The target is a calponin-homology (CH) domain-containing protein from Spirurina.

Target sequence: MQFDKDPSTFETAQDVADALKDGTRLCVLMNRLLDKTNALPYNAKPKMPFHKMENISNFLDAIKSYGVPEISCFQTVDLYENKQCYKVIECLRALAAVV

Starting antibody Fv, with its heavy (H:) and light (L:) chains each numbered sequentially: VH: QVQLQQSGPELVKPGASVKMSCKASGYTFTSYFMGWVKQRTGQGLEWIGEIYPYEDATYYNEKFKDKATLTADKSSNTAYMQLSSLTSEDSAVYFCARVDFDLKSAMDYWGQGTTVTVSS VL: DIELTQSPASLSASVGETVTITCRASGNLYGNLAWYQQKQGKSPQLLVYKASTLADGVPSRFSGSGSGTQYSLKINSLQPEDFGSYYCQHTGDAYSTTFGGGTKLEIK

The predicted pose of the binder on its target:
């Protein structure tokens, strides 16, 4: 994630996607934005692909409800399978814009 | 244009095994789970399990863990289910269905079903 | 494992009536519920996912609702092509997806 690191150490969208791939950091980020009573459920130590993809999917649903337009959201496999890593970055920018 | 074409009906003897296929087209096969569902005549739907072809990860209903084996062939976009040690309880229609995580794992496209008849 | 109880198990209605089918869960589904229609001799078809989102191509007379442990599928102004069986499915659990027992909708 770019938040605590020098941007020069994350040289590709794929490096960002790899860091976010299990969905845990995304869910933690979102829970810092949500009220505790609306906390997003997620698997904090996902082992199986299903658990990681479920975390990503839960994040995507939460940001849509928070106000991110669906056109700005990525698909689960854009992150999990490294298909369109730039869409993950664009989505995080859209989230920042509505915060 | 998403299409799931299942193999034809099977008439088999008790104790045998059967392997059926589900050929996918019109989408990226590896990017969706493929689920399998059993339906006995006049009865409801039972989830058997699912496979994620990207990583060959399989997930089974405990009831079917020793009955069904799920595999996938990425080069032919085909998912397979093998049923072993067949009994009359295995006579049913078996569906494959595409599972979309962005629809919260709903099954959005279904094959036409493969009928298995276990003759006593 | 989550159990799903559909009610009614069967239902007769006339064309033009409004019907409601319910699905009750033994635990919270967090909105992760889908509805399917299965016509006699055919494959199931997705109607609703995430409790209330209509799948593409599904007529607007269908609507899903509910949260927590209680979910419903409503069919306004029943048409002849709507009779068949309806199933709910819990979709958001990594290890146990399950179907409700079904509701058979018959035309009077």
């Amino acid at each position: 994630m770019q938040f605590d690191k020098d941007p020069s150490t994350f040289e590709t969208a794929q490096d960002v996607a790899d860091a976010l791939k299990d969905g845990t950091r995304l869910c933690v980020l979102m829970n810092r934005l949500l009220d505790k009573t609306n906390a997003l459920p997620y698997n904090a130590k996902p082992k199986m692909p299903f658990h990681k993809m479920e975390n990503i999917s839960n994040f995507l649903d939460a940001i849509k409800s928070y106000g991110v337009p669906e056109i700005s959201c990525f698909q689960t496999v854009d992150l999990y399978e490294n298909k369109q890593c730039y869409k993950v970055i664009e989505c995080l920018r859209a989230l920042a814009a509505v915060v | 244009q998403v299409q799931l074409q299942q193999s034809g009906p099977e008439l088999v003897k008790p104790g045998a095994s059967v392997k059926m296929s589900c050929k996918a087209s019109g989408y990226t096969f590896t990017s969706y789970f493929m689920g399998w569902v059993k339906q006995r005549t006049g009865q409801g739907l039972e989830w058997i399990g699912e496979i994620y072809p990207y990583e060959d990860a399989t997930y089974y209903n405990e009831k079917f863990k020793d009955k069904a084996t799920l595999t996938a062939d990425k080069s032919s976009n085909t998912a397979y289910m093998q049923l072993s040690s067949l009994t009359s309880e295995d006579s049913a229609v078996y569906f494959c269905a595409r599972v979309d995580f962005d629809l919260k794992s709903a099954m959005d496209y279904w094959g036409q079903g493969t009928t298995v008849t276990v003759s006593s | 494992d989550i159990e799903l109880t559909q009610s009614p198990a069967s239902l007769s209605a006339s064309v033009g009536e409004t019907v409601t089918i319910t699905c009750r869960a033994s635990g919270n589904l967090y909105g992760n519920l889908a509805w399917y229609q299965q016509k006699q001799g055919k494959s199931p078809q997705l109607l609703v996912y995430k409790a209330s989102t209509l799948a593409d191509g599904v007529p607007s007379r269908f609507s899903g609702s509910g949260s927590g442990t209680q979910y419903s599928l409503k069919i306004n102004s029943l048409q002849p092509e709507d009779f068949g069986s309806y199933y709910c499915q819990h979709t958001g659990d990594a290890y146990s997806t399950t179907f409700g027992g079904g509701t058979k909708l018959e035309i009077k």

Every structure and outcome here is a computed view of the interface, and none comes from a laboratory measurement.

The first round makes the replacement H:D102Q in CDR-H3, where the aspartate lies against the target's Q75 and T76 and hydrogen-bonds to T76, including its backbone. Relative to the starting sequence, our working design, this weakens the predicted association. Glutamine makes a hydrogen bond to Q75 but lets go of T76, probably because the longer, neutral amide cannot reproduce the carboxylate's fit.

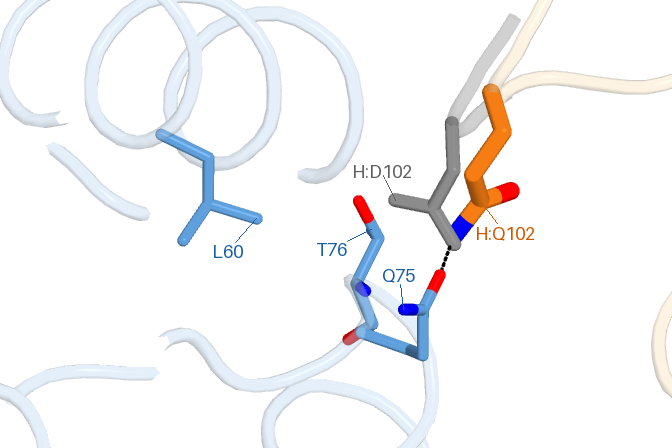
H:D102Q beside target L60, Q75 and T76, with the old side chain gray, the new one orange and the target's residues blue. Here and below, any dashes link polar atoms that lie close in one sampled model; the text counts only contacts that most of the models share.

Round two combines H:T30A, H:E55I and H:D102I. H:T30 only grazes target E81, H:E55 in CDR-H2 rests on P49 and Y80 and hydrogen-bonds to Y80, and H:D102 holds T76. Predicted affinity falls sharply from that of the working design. The variant has no reliable pose from which to read contacts. Isoleucine cannot make the side-chain hydrogen bonds of either acid, a plausible cause, but the replacements cannot be judged separately.

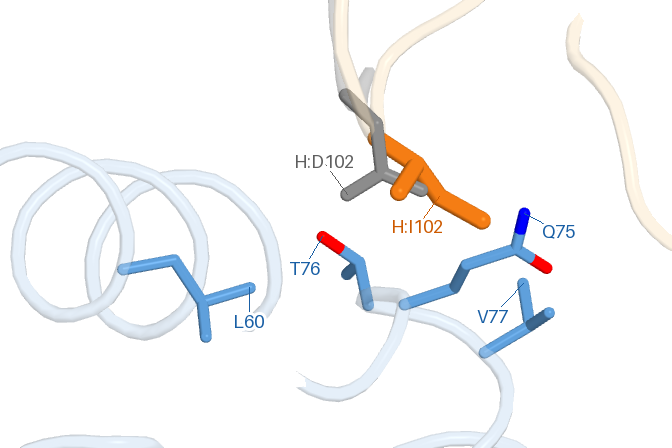
H:D102I laid onto the earlier design's pose, with target L60, Q75, T76 and V77.

Next is H:Y52F, which takes the hydroxyl off a CDR-H2 tyrosine that contacts P49, M53 and Y80 and hydrogen-bonds to E81. Introduced into the working design, it loosens modelled binding. The ring stays on M53 and Y80, and H:Y54 now reaches Y80 too, but the P49 contact and the bond to E81 are gone. The hydroxyl seems to matter as a partner for the glutamate, and perhaps in positioning the ring.

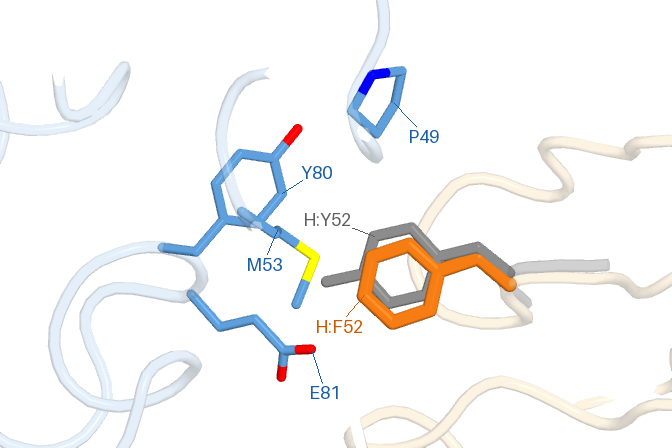
H:Y52F with target P49, M53, Y80 and E81.

Round four brings together H:E55L, H:D102Q and L:A94W, replacing the acids that bond to Y80 and T76 and a CDR-L3 alanine that touches F50. The variant's affinity is estimated to be far below the working design's. Its placement on the target is uncertain. H:D102Q was already unfavorable alone, and the further drop could reflect the missing Y80 bond, crowding of F50 by tryptophan, or both.

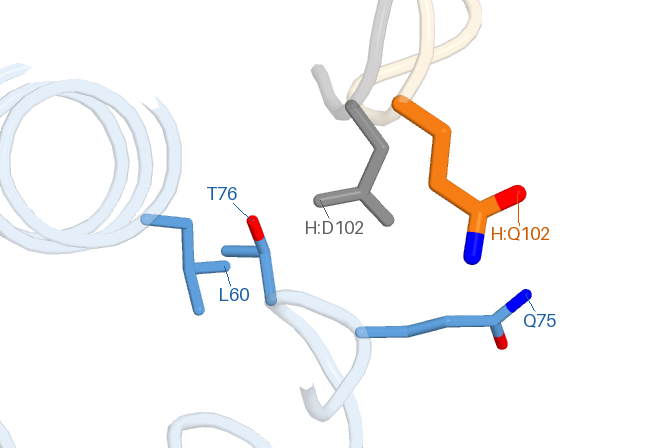
H:D102Q laid onto the earlier design's pose, with target L60, Q75 and T76.

In round five, H:K104H replaces a CDR-H3 lysine that hydrogen-bonds to N58 and forms a salt bridge with D61. Against the working design, it is predicted to leave binding about the same. Histidine lies along the helical surface of E54, S57, N58 and D61, hydrogen-bonding to both acids, while L:N32 and L:K50 gain polar contacts nearby. Elsewhere, H:F33 leaves M53, H:E55 leaves P49, and H:Y59 loses its bond to the F50 backbone. Gains and losses appear to cancel, and the lysine stays.

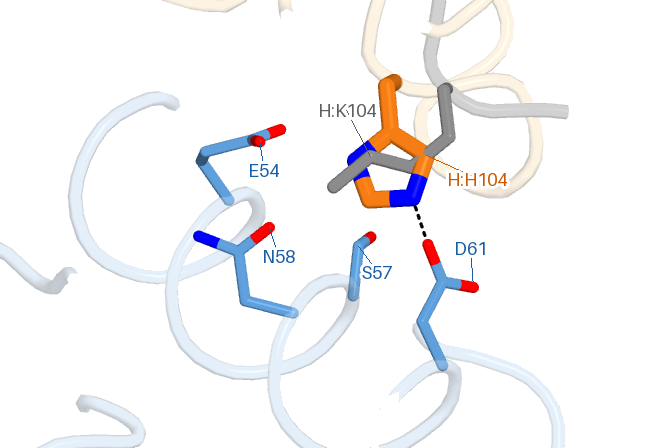
H:K104H with target E54, S57, N58 and D61.

Round six tries H:F33W, H:Y59F and H:D102R. H:F33 in CDR-H1 sits on F50 and M53, H:Y59 in CDR-H2 covers M48 and F50 and bonds to the F50 backbone, and H:D102 engages Q75 and T76. Together they weaken the computed association relative to the working design. Tryptophan keeps the old contacts and adds P49, which H:Y52 gives up. Phenylalanine retains the packing without the hydrogen bond, and arginine finds no stable partner. The lost polar contacts are the likeliest cost, though no single replacement can be blamed.

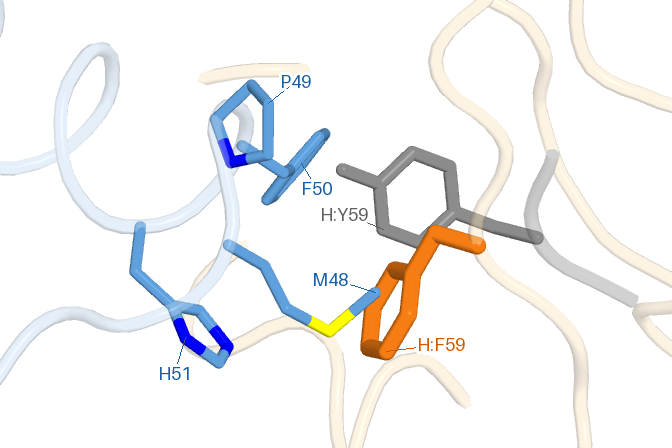
H:Y59F with target M48, P49, F50 and H51.

Round seven pairs H:E55F and H:Y59M, at the residues bonding to Y80 and the F50 backbone, with L:D93I, at a CDR-L3 aspartate that brushes F50 and E54. With the working design as reference, expected affinity decreases greatly. No dependable complex emerges. Each replacement trades a polar group for a hydrophobic side chain, which suggests that extra nonpolar surface does not make up for specific hydrogen bonds here.

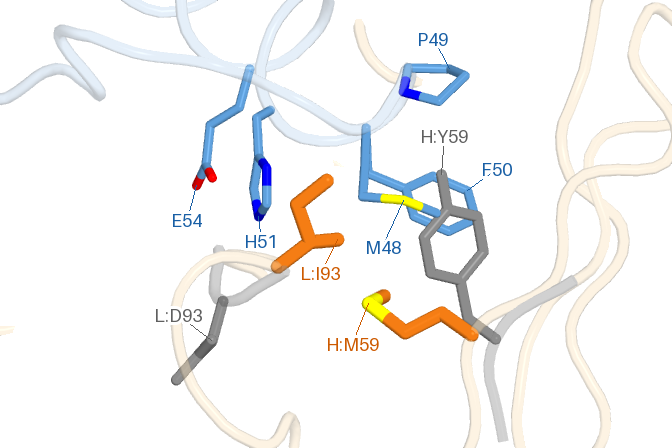
L:D93I and H:Y59M with target M48, P49, F50, H51 and E54.

Round eight is H:S31I, at a CDR-H1 serine that hydrogen-bonds to E81 and K83. Built into the working design, it loosens predicted binding drastically. The pose becomes unreliable, and this time one replacement is responsible. A bulky, branched hydrocarbon is presumably a poor neighbor for these charged side chains, since it could screen them from water while offering no bond in return.

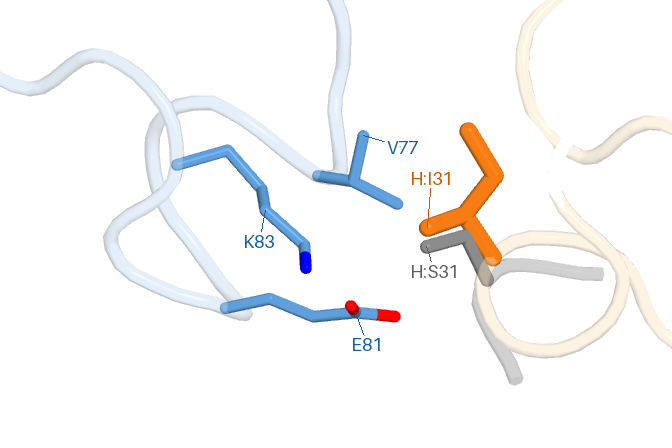
H:S31I with target V77, E81 and K83.

Round nine combines H:S31P, H:Y59V and L:G92P. The serine bonds to E81 and K83, the tyrosine covers M48 and F50, and the CDR-L3 glycine only just reaches E54. Estimated affinity is much lower than the working design's. Again the binder cannot be placed with confidence. The prolines may distort their loops, and valine has neither tyrosine's reach nor its hydroxyl, so several causes are possible.

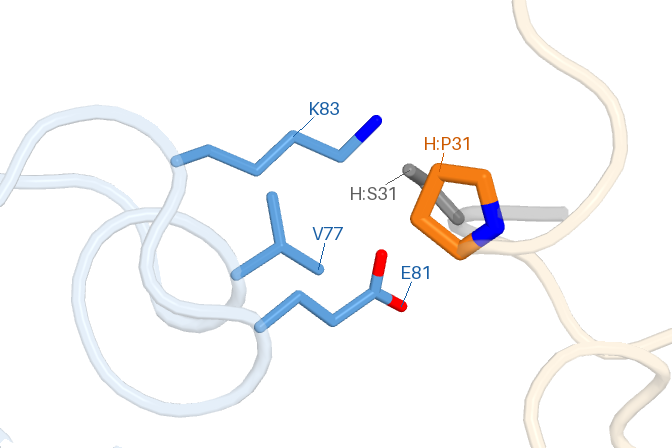
H:S31P with target V77, E81 and K83.

In round ten, H:T28R changes a CDR-H1 threonine that makes only glancing contact with K83. It is predicted to make a poorer binder than the working design. Arginine puts a positive charge close to that lysine, and H:S31 loses its bond to K83, while H:F33 comes off M53 and H:D102 off Q75. Repulsion at the rim may be enough to shift contacts further in.

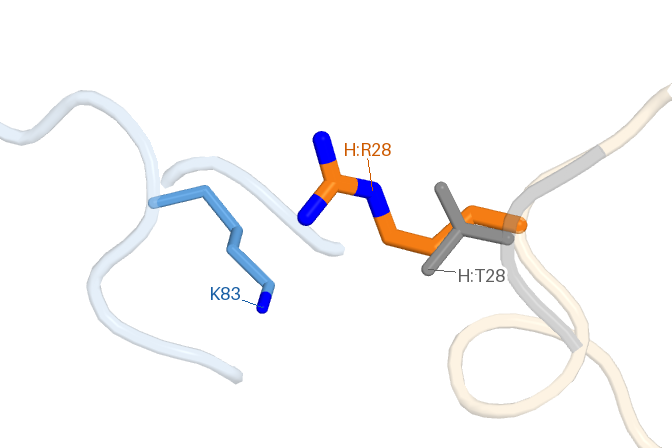
H:T28R with target K83.

Round eleven introduces H:S31D, H:F101M and L:L29I. H:S31 bonds to E81 and K83, and H:F101 in CDR-H3 lies on F50, M53 and E54 with its backbone bonded to S57. L:L29 in CDR-L1 has no consistent target contact. The combination greatly strengthens the predicted association and becomes the working design, with all three replacements carried forward. Aspartate touches V77 and forms a salt bridge with K83, though it also sits near the like charge of E81. Methionine keeps the phenylalanine's contacts, L:I29 stays clear of the target, and H:S105 now meets F50. The salt bridge or a better fit of the flexible methionine could contribute, but this round cannot separate them.

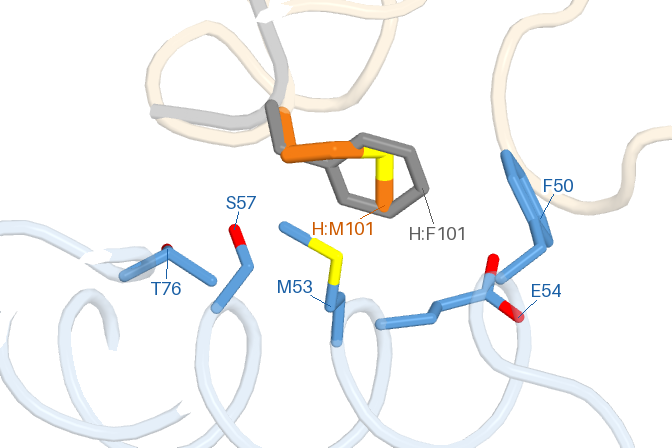
H:F101M with target F50, M53, E54, S57 and T76.

Round twelve makes H:S105A, at the CDR-H3 serine now resting on F50. Modelled affinity increases over the working design, and the alanine is kept. It still contacts F50, while the backbone of L:D93 gains a hydrogen bond to E54 and L:K50 is no longer close to the like charge of target K64. A plain methyl group probably suits the aromatic ring better than a hydroxyl, which is costly to bury without a partner.

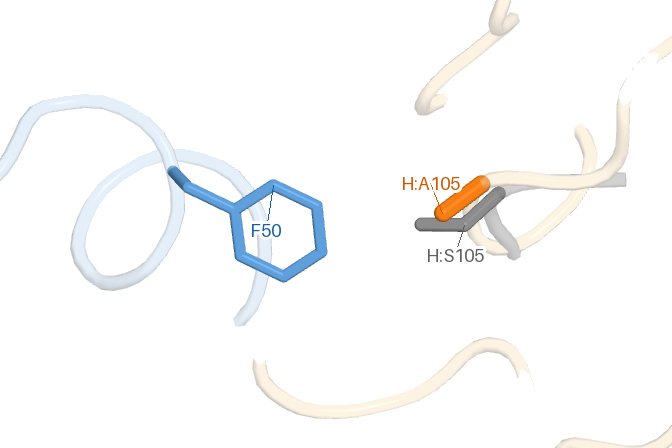
H:S105A with target F50.

Round thirteen is the reversion H:D31S, removing the aspartate that touches V77, pairs with K83 and lies near E81. Placed in the working design, it roughly preserves predicted binding, so the aspartate remains. Serine restores its hydrogen bonds to E81 and K83, and H:E55 packs against Y80. Either small polar residue seems to serve. The large gain in round eleven therefore probably owes more to H:F101M, L:L29I or both than to the salt bridge.

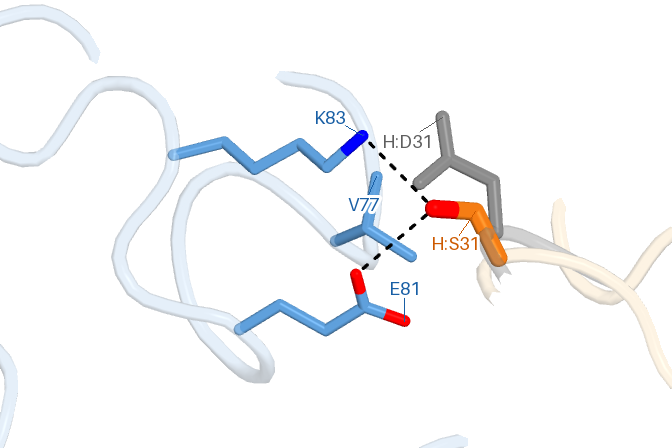
H:D31S with target V77, E81 and K83.

Round fourteen tests H:M101W, where methionine lies on F50, M53 and E54 and bonds through its backbone to S57. The variant's affinity is estimated to be lower than the working design's. Tryptophan keeps these contacts and also packs against S57, but H:A105 loses F50, H:Y59 loses M48 and its bond to the F50 backbone, and L:K50 is again near K64. The large, rigid ring appears to fit at its neighbors' expense.

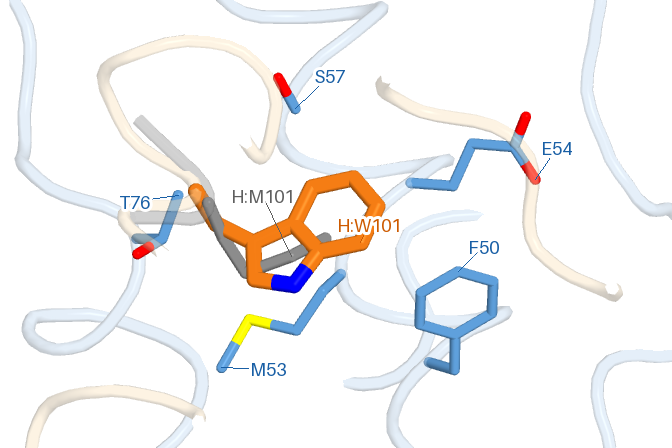
H:M101W with target F50, M53, E54, S57 and T76.

Round fifteen combines H:F33G, H:T58V and H:Y59D. H:F33 sits on F50 and M53, H:T58 skims M48, and H:Y59 covers M48 and F50 and bonds to the F50 backbone. This is predicted to leave a far poorer binder than the working design. Glycine has no lasting contact, valine still only skims M48, and aspartate keeps just the F50 packing. H:A105 and L:A94 also lose F50. H:Y52 picks it up, and there is new packing on Y80 and D61, but this apparently cannot replace the aromatic rings removed from around the hydrophobic patch.

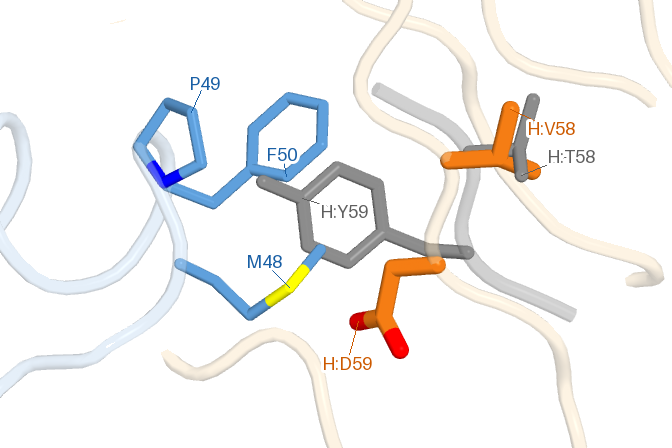
H:Y59D and H:T58V with target M48, P49 and F50.

The best design overall is the one from round twelve, carrying H:S31D, H:F101M, H:S105A and L:L29I. It has a confidently modelled interface and is predicted to bind far better than the start.

Final sequence: VH: QVQLQQSGPELVKPGASVKMSCKASGYTFTDYFMGWVKQRTGQGLEWIGEIYPYEDATYYNEKFKDKATLTADKSSNTAYMQLSSLTSEDSAVYFCARVDMDLKAAMDYWGQGTTVTVSS VL: DIELTQSPASLSASVGETVTITCRASGNIYGNLAWYQQKQGKSPQLLVYKASTLADGVPSRFSGSGSGTQYSLKINSLQPEDFGSYYCQHTGDAYSTTFGGGTKLEIK

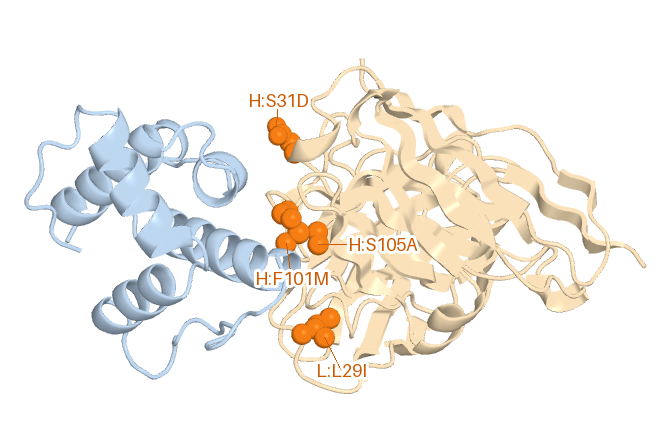
The whole final complex, with the target pale blue, the binder pale orange and the side chains that differ from the start as orange spheres.

For this target, the predictions favor a close, uncrowded fit around F50 and its neighbors M48, P49 and M53. That means aromatic rings at H:33 and H:59, methionine rather than tryptophan at H:101, and alanine at H:105, with L:A94 completing the enclosure. Around this center they favor well-placed polar groups: the H:Y52 hydroxyl for E81, H:D102 for T76, serine or aspartate at H:31 for K83, and lysine or histidine at H:104 for N58 and D61. The bonds from H:E55 to Y80 and from H:Y59 to the F50 backbone also look worth keeping, although those residues were only changed alongside others. The predictions argue against hydrophobic replacements at the polar anchors, particularly H:31, against positive charge beside K83, and against either stripping the rings from around F50 or forcing more bulk in at H:101.